Interviewer: A lone aspartate sits among lysines, arginines and leucines at this site on a DUF3489 domain-containing protein from Hyphomicrobiales. The binder is an antibody Fv, numbered sequentially along each chain.

The target is: MPKFTRHQSKTKSLSRKSGGPSLTKTDGLLKLLARPGGATIDELAKAAGWQLHSVRGFLAGHVRKKLGLSLSSEKAPGSDRRYSIK

The starting design is: VH: QVQLVQSGAEVKKPGASVKVSCKASGYTSTVYRMHWVRQAPGQGLEWMGETLAILDKITYNEKFKGKATMTRDTSTSTAYMELSSLRSEDTAVYYCTIVYLSYTYEDYWGQGTLVTVSS VL: DIVMTQTPLSLSVTPGQPASISCRSSQSFVDSNGNTFLEWYLQKPGQSPKLLIYKVSNRASGVPDRFSGSGSGTGFTLKISRVEAEDVGVYYCFQSGHSSATFGGGTKLEIK

Co-folded model of the target and the binder:
């Protein structure tokens, strides 16, 4: 009979939730980045309830390094810089 | 808990098609990367392709372009992989898997679906 | 396609002894962000595969610290400092940082 090593305690899933950014917040930020026009740092910060430096860390750490997604930005004259994933 | 439950074993004749399902439960995120992997009896793992839901992006292993079709139904949280023009060499266990690269590096695998193609 | 070559094809280890598995790629697969998405999986007999190591050297959740990964460029190594009976199975390296992902051919670990 095979052993199910993936049947570790369900406590493991609960510990995962307590140890990092909310899946709902991370999912929400990525949806904003995926929409046409993307999002500004301020929009991302407001959506997540994060300080601006945490949003910048998310873009560099989670989006580019962890997820390996292409992050681009554009700045129209008179407007804030907008970030998008591709 | 995230769980991936796949459809049951199938026996097919050469030339037929098969559609394997993979139902995800325990999460609602559309930001995931799902891979399909096959394993012929006594053989190693072979990557078939992936879907990246947030960008509507599908990437196939070149070997399976034209043979495999990956789709999903978001209303039922179910992914599908259809194989056409089955040959005996397609006899394998087919796995779906998600690695949560969005916030953790925990992996979830379906139990596998044996597809047997015999003449 | 990037070919991932594992050596040895199999090894038999006395419990408590170390083991080392090599994985070599036909070319570098560093992505545009500078990531090397090299993973190690263990498939125990009769089970689905399970992630051990991600991004070359990071242990997945719940993986004992006797497992370690290393490497760069085209050469990568999985080490088990003290093999235990539960470590039996087939080990696969996997790259996913480029246009197409690939598994290595596998390395079977047995207990003497």
């Amino acid at each position: 009979m095979p052993k199910f090593t993936r049947h570790q305690s369900k406590t493991k899933s609960l510990s995962r939730k307590s140890g990092g950014p909310s899946l709902t917040k991370t999912d929400g930020l990525l949806k904003l980045l995926a929409r046409p026009g993307g999002a500004t740092i301020d929009e991302l910060a407001k959506a997540a309830g994060w300080q601006l430096h945490s949003v910048r860390g998310f873009l560099a750490g989670h989006v580019r390094k962890k997820l390996g997604l292409s992050l681009s930005s554009e700045k129209a004259p008179g407007s804030d810089r907008r970030y998008s994933i591709k | 808990q995230v769980q991936l439950v796949q459809s049951g074993a199938e026996v097919k004749k050469p030339g037929a098609s098969v559609k394997v399902s993979c139902k995800a439960s325990g999460y609602t995120s559309t930001v995931y990367r799902m891979h399909w992997v096959r394993q012929a009896p006594g053989q190693g793992l072979e990557w078939m392709g992936e879907t990246l839901a947030i960008l509507d992006k599908i990437t196939y292993n070149e070997k399976f372009k034209g043979k495999a079709t990956m789709t999903r139904d978001t209303s039922t949280s179910t992914a599908y992989m259809e194989l056409s023009s089955l040959r005996s060499e397609d006899t394998a266990v087919y796995y779906c898997t998600i690695v949560y690269l969005s916030y953790t590096y925990e992996d979830y695998w379906g139990q596998g679906t044996l597809v047997t193609v015999s003449s | 396609d990037i070919v991932m070559t594992q050596t040895p094809l199999s090894l038999s280890v006395t419990p408590g002894q170390p083991a080392s598995i090599s994985c070599r790629s036909s070319q570098s697969f560093v992505d545009s962000n500078g990531n090397t998405f090299l993973e190690w999986y263990l498939q125990k007999p009769g089970q689905s595969p399970k992630l051990l190591i991600y991004k070359v050297s990071n242990r997945a959740s719940g993986v004992p610290d006797r497992f370690s990964g290393s490497g760069s460029g085209t050469g990568f190594t999985l080490k088990i400092s003290r093999v235990e009976a539960e470590d039996v199975g087939v080990y696969y390296c996997f790259q996913s940082g480029h246009s197409s992902a690939t598994f290595g051919g596998g390395t079977k670990l047995e207990i003497k």

How do they meet?

Designer: Every structure and outcome here is a computational estimate, with no measurement behind it. I label binder residues VH or VL, so unlabelled ones are the target's. VH covers a helix carrying that aspartate, Asp27, along with Leu30, Lys31 and Ala34. VL meets the end of another helix and the loop beyond, from Arg64 to Leu69. Each variant is compared with the reference, the best design so far.

Interviewer: Take VH Tyr108Ser + VL Asn33Asp. The tyrosine has no steady contact, while the asparagine packs on Arg64 and hydrogen-bonds to the backbone of Arg64 and Leu69, and through its own backbone to Lys65.

Designer: The pair is predicted to be harmful. The pose shifts, and the aspartate keeps the packing and the Lys65 bond but loses the others. Unlike asparagine, its side chain cannot donate hydrogen bonds, which may outweigh its attraction to a basic patch.

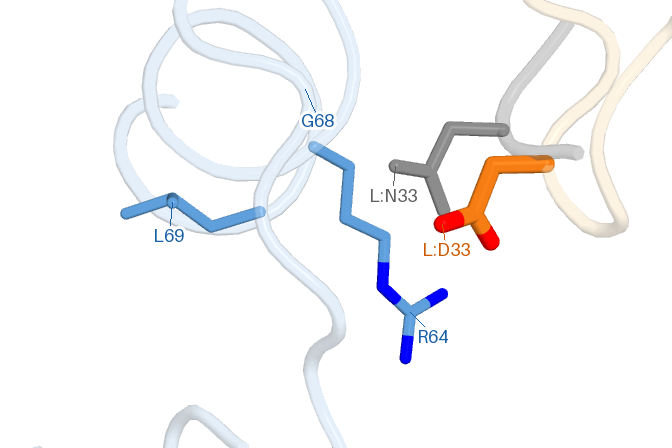
VL Asn33Asp near Arg64, Gly68 and Leu69, with the old side chain gray, the new one orange and target residues blue. Only one of the repeated predictions is pictured each time, with dashes for its possible hydrogen bonds; a bond that most other predictions lack is treated as absent in the text.

Interviewer: What about VH Thr30Ser + VH Ser102Gly + VL Asn33Pro? The threonine grazes Asp27 and Lys31, and the serine has no stable partner.

Designer: These are predicted to be harmful, and no reliable pose emerges. Proline lacks both the side-chain amide and the backbone NH, making it a plausible culprit among the three.

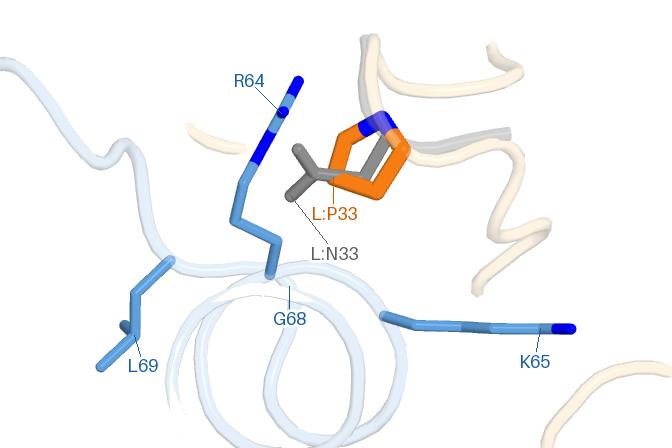
VL Asn33Pro with Arg64, Lys65, Gly68 and Leu69.

Interviewer: In VH Ser102His + VL Asn35Tyr, the asparagine being replaced bonds to the Arg64 backbone and packs on Lys65.

Designer: The prediction is very harmful, with the placement uncertain. A tyrosine ring may be too long for a spot where a short amide reaches the backbone.

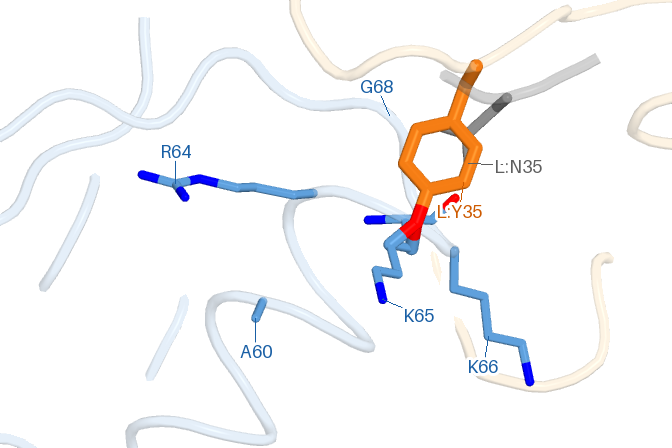
VL Asn35Tyr with Ala60, Arg64, Lys65, Lys66 and Gly68.

Interviewer: And VH Ser102Gly + VH Glu106Trp + VL Asn33Asp? Only the asparagine holds the target steadily.

Designer: That variant is predicted to be harmful and has no dependable pose. The missing amide is again a suspect, though the VH substitutions could contribute.

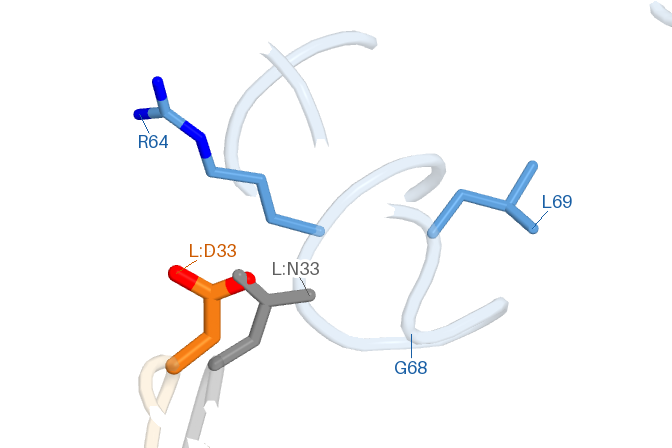
VL Asn33Asp beside Arg64, Gly68 and Leu69.

Interviewer: VH Tyr103Leu + VL Ser32Gly + VL Asn33Pro also alters a tyrosine that rests on Leu23 and bonds to Lys66 through its backbone. The serine makes no lasting contact.

Designer: It comes out as harmful in the prediction. Without a trustworthy pose, I cannot separate losing the ring from losing the asparagine.

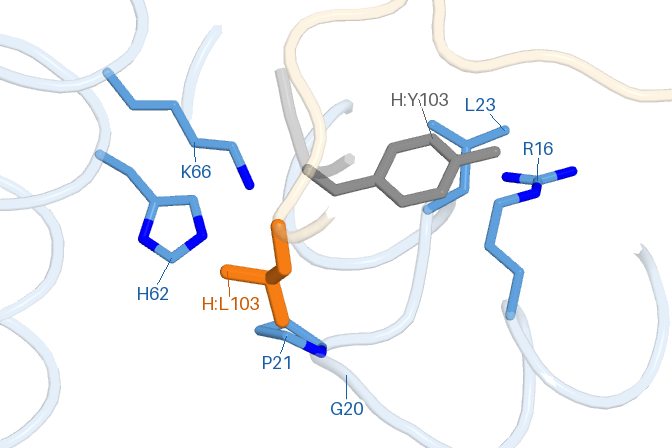
VH Tyr103Leu laid onto the reference pose, with Arg16, Pro21, Leu23, His62 and Lys66.

Interviewer: How does VH Val31Tyr + VH Leu101His + VL Asn33Gly fare? The valine packs on Asp27 and Leu30, and the leucine brushes Leu67.

Designer: It is predicted to be strongly harmful, and the pose is unresolved. Rings may crowd the helix face, while glycine removes the VL amide.

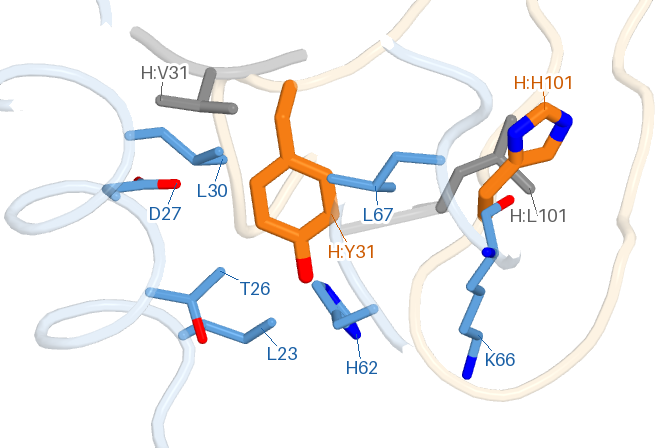
VH Val31Tyr and VH Leu101His with Leu23, Asp27, Leu30, His62 and Leu67.

Interviewer: VL Asn35Trp + VL Lys55Glu replaces residues bonded to the backbone of Arg64 and Lys65, respectively.

Designer: The predicted effect is very harmful, with no clear pose. Glutamate looks attractive near lysines, but a helix end exposes carbonyl oxygens, which need donors. Tryptophan's bulk could also interfere.

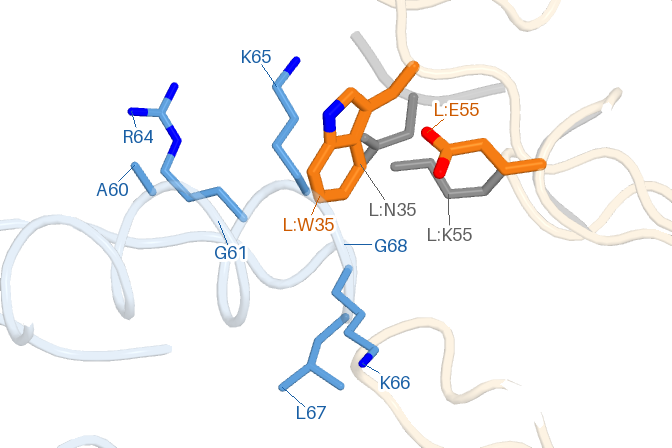
VL Asn35Trp and VL Lys55Glu laid onto the reference pose, with Arg64, Lys65, Lys66 and Leu67.

Interviewer: What of VH Ala53Ser + VH Ile54Leu? The alanine has no steady contact, and the isoleucine packs on Lys31.

Designer: Together they are predicted to be helpful and become the reference. The serine finds no partner, but the leucine spans Leu30, Lys31 and Ala34. In the shifted pose, VH Thr30 bonds to Lys31, VH Val31 packs on it, and VH Leu101 meets Leu30, though VH Tyr103 loses its Lys66 bond. Leucine branches farther from the backbone and may fit this helix better, but it is not tested alone.

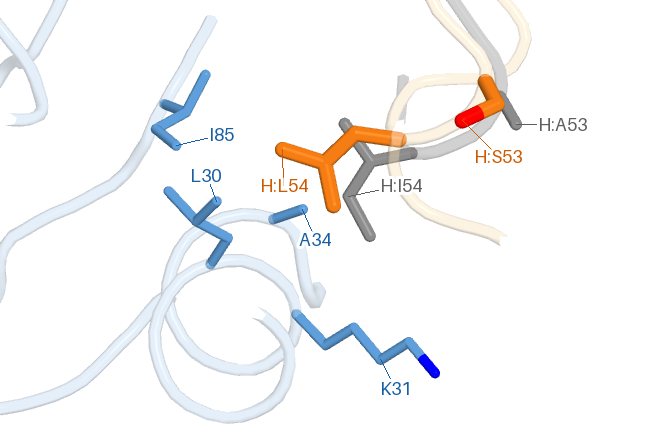
VH Ile54Leu and VH Ala53Ser with Leu30, Lys31, Ala34 and Ile85.

Interviewer: Consider VH Gly26Asn + VH Leu52Arg. The glycine has no regular partner, and the leucine now only skims Leu69.

Designer: This is predicted to be severely harmful. Arginine also just skims Leu69, and the binder moves. Despite new contacts with Ile85 and His62, VH Arg33 loses its bond to the Leu67 backbone, VH Leu55 leaves Ile85, and VH Leu101 leaves Leu30. The substituted residues' own contacts do not explain that movement.

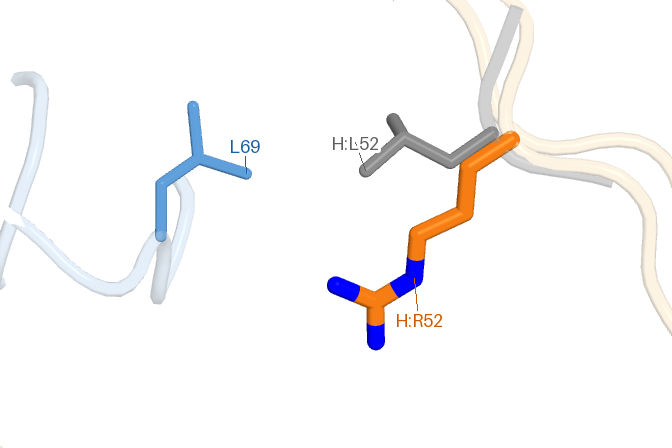
VH Leu52Arg beside Leu69.

Interviewer: And VH Ser102Tyr + VH Tyr108Gln? In this reference, the serine packs on Thr26 and bonds to Asp27, while the tyrosine bonds to Arg16.

Designer: Harmful, by prediction. The new tyrosine lies on Leu23 and makes a backbone bond to Lys66, while glutamine holds nothing steadily. Some contacts appear elsewhere, but VH packing on Leu30, Lys31 and Leu67 is reduced, suggesting the ring displaces the loop.

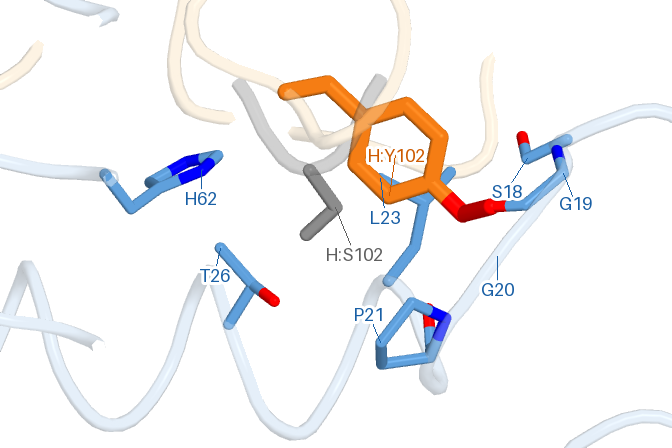
VH Ser102Tyr with Pro21, Leu23, Thr26 and His62.

Interviewer: In VH Asp56Asn + VH Thr104Pro + VL His98Lys, only the threonine has a steady contact, against Leu67.

Designer: The combination is predicted to be helpful, and all three carry into the new reference. The pose adjusts, and proline nestles against His62, Lys66 and Leu67. Its ring probably adds packing and stiffens the loop. The other two still lack stable contacts, but they make the binder more positive and could matter indirectly.

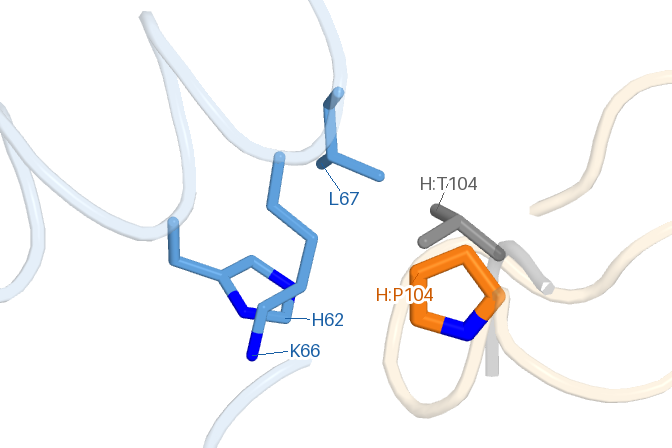
VH Thr104Pro with His62, Lys66 and Leu67.

Interviewer: What happens with VH Tyr103Lys + VH Tyr108Ile + VL Phe37Ile? Now the first tyrosine grazes Arg16, the second has no steady partner, and the phenylalanine lies on Lys66 and Gly68.

Designer: They are predicted to be very harmful, leaving no credible pose. Glycine exposes backbone that a flat ring may cover better than isoleucine can, and the added lysine could repel Arg16.

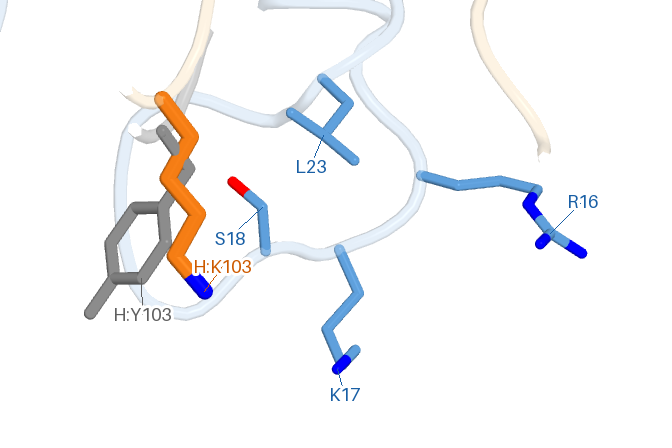
VH Tyr103Lys with Arg16, Lys17, Ser18 and Leu23.

Interviewer: VH Leu54Pro + VH Pro104Arg + VH Glu106Gln changes the leucine on Leu30, Lys31 and Ala34, the proline on His62, Lys66 and Leu67, and a glutamate without steady contacts.

Designer: The set is predicted to be highly harmful, and its placement is unclear. Proline probably lacks leucine's reach, while arginine brings positive charge toward Lys66.

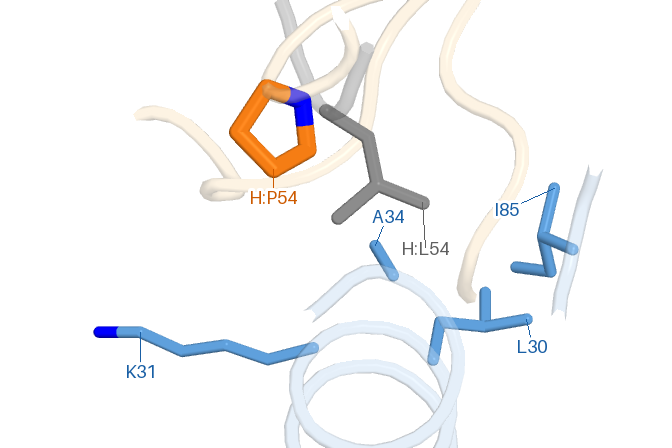
VH Leu54Pro with Leu30, Lys31, Ala34 and Ile85.

Interviewer: How about VH Leu52Phe + VH Pro104Gly, replacing that proline and the leucine at the edge of Leu69?

Designer: A strongly harmful result is predicted. Phenylalanine does pack on Leu69, but glycine only brushes Lys66. The binder shifts, losing VH Arg33's bond to Leu67, VH Val31's packing on Lys31 and VH Leu101's on Leu30. That fits a role for proline's bulk and rigidity, although the phenylalanine may share the blame.

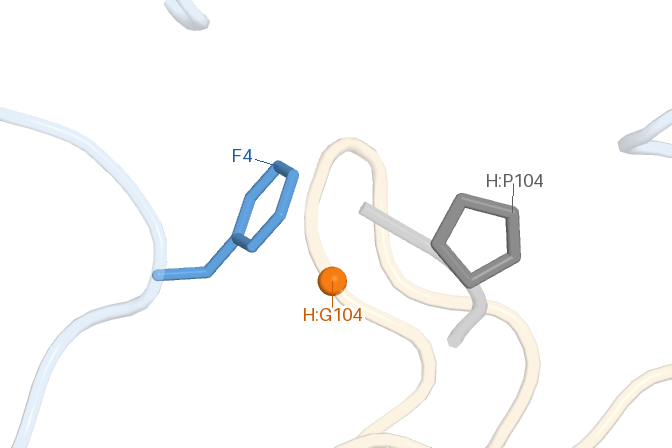
VH Pro104Gly, with the old binder laid onto the new pose and Phe4 drawn.

Interviewer: VH Arg33Thr + VL Asn33Gly replaces the arginine bonded to the Leu67 backbone and the asparagine bonded to those of Arg64 and Leu69.

Designer: That is predicted to be very harmful, without a settled pose. Threonine is probably too short to take over, and glycine has no side chain to offer.

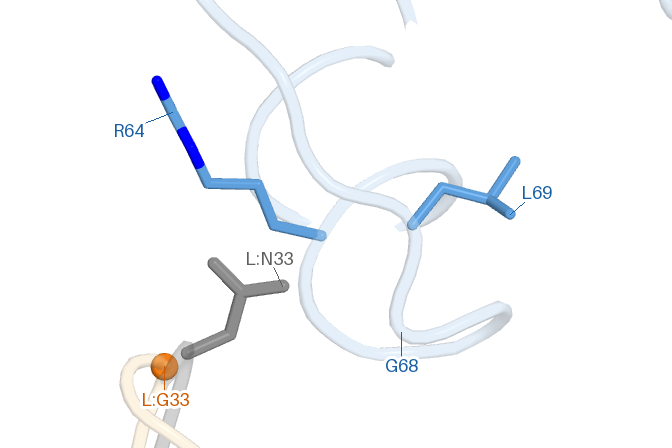
VL Asn33Gly laid onto the reference pose, with Arg64, Gly68 and Leu69.

Interviewer: And VH Val31Asp + VH Leu54Phe + VL Phe37Leu? The valine covers Asp27, Leu30 and Lys31, the leucine shares that helix, and the phenylalanine covers Lys66 and Gly68.

Designer: Severely harmful is the prediction, and no convincing pose forms. Aspartate would face Asp27 and a nonpolar leucine, likely a poor match, while the other substitutions reshape close packing.

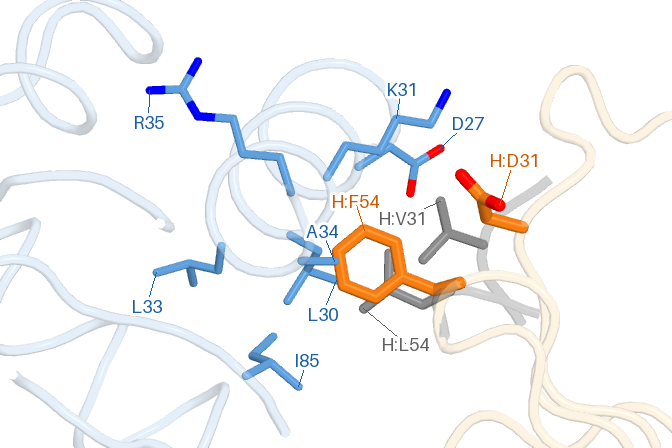
VH Leu54Phe and VH Val31Asp laid onto the reference pose, with Asp27, Leu30, Lys31, Ala34 and Ile85.

Interviewer: In VH Tyr108Ser + VL Asp31His, the tyrosine has no steady contact and the aspartate only grazes Gly68.

Designer: Even so, the pair is predicted to be very harmful. The pose is uncertain, and those sparse contacts offer no explanation.

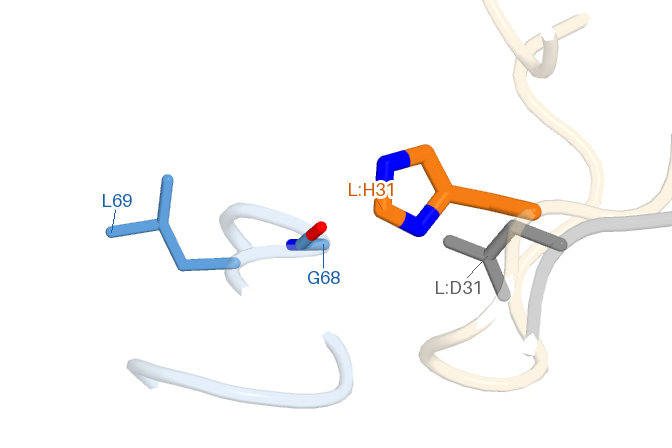
VL Asp31His laid onto the reference pose, with Gly68 and Leu69.

Interviewer: What about VH Leu54Phe + VH Tyr105Trp? The leucine sits on Leu30, Lys31 and Ala34, and the tyrosine on Lys66.

Designer: This variant is predicted to be strongly harmful. Phenylalanine moves over to Leu69 and Ile85, and tryptophan finds no steady partner. VH Tyr103 picks up Lys66, but VH Arg33 loses Leu67, VH Val31 loses Lys31 and VH Leu101 loses Leu30. The larger rings may not fit the reference pose.

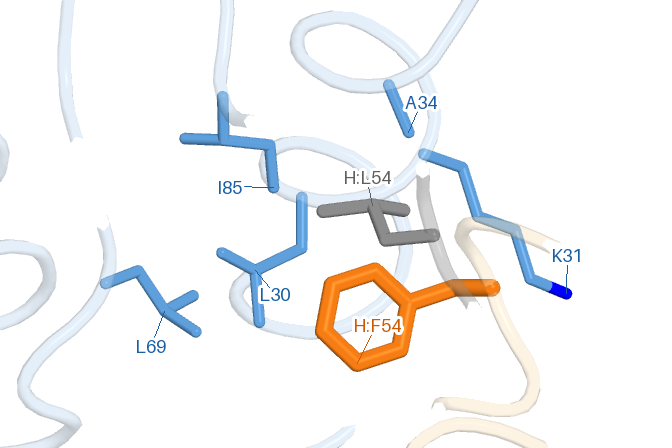
VH Leu54Phe with Leu30, Lys31, Ala34, Leu69 and Ile85.

Interviewer: Which design is best overall?

Designer: The one carrying VH Ala53Ser + VH Ile54Leu + VH Asp56Asn + VH Thr104Pro + VL His98Lys. It is predicted to be far better than the start, with moderate confidence in its interface.

Its sequence is: VH: QVQLVQSGAEVKKPGASVKVSCKASGYTSTVYRMHWVRQAPGQGLEWMGETLSLLNKITYNEKFKGKATMTRDTSTSTAYMELSSLRSEDTAVYYCTIVYLSYPYEDYWGQGTLVTVSS VL: DIVMTQTPLSLSVTPGQPASISCRSSQSFVDSNGNTFLEWYLQKPGQSPKLLIYKVSNRASGVPDRFSGSGSGTGFTLKISRVEAEDVGVYYCFQSGKSSATFGGGTKLEIK

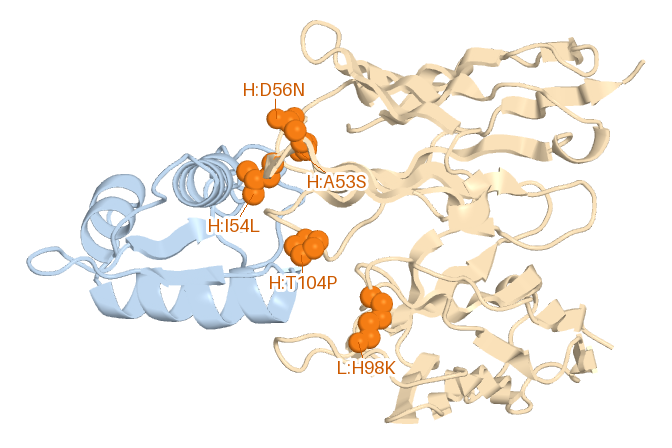
The whole final complex, with the target pale blue, the binder pale orange and side chains that differ from the start as orange spheres.

Interviewer: So what does this target want?

Designer: The predictions favor modest aliphatic side chains along the helix from Asp27 to Ala34: VH Val31, VH Leu54 and VH Leu101, with VH Leu55 extending to Ile85 and Lys86. Small hydroxyls, VH Ser29 and VH Thr30, bond to Asp27 and Lys31. Compact VH Pro104 fits against His62, Lys66 and Leu67, while VH Tyr105 and VL Phe37 lay rings on Lys66.

They also favor hydrogen-bond donors for the backbone from Arg64 to Leu69, supplied by VH Arg33, VL Asn33, VL Asn35 and VL Lys55. They argue against swapping those donors for acids just because the site is basic, putting large rings in snug positions, or replacing contact residues with glycine. Because every variant combines substitutions, each single-position preference remains an inference.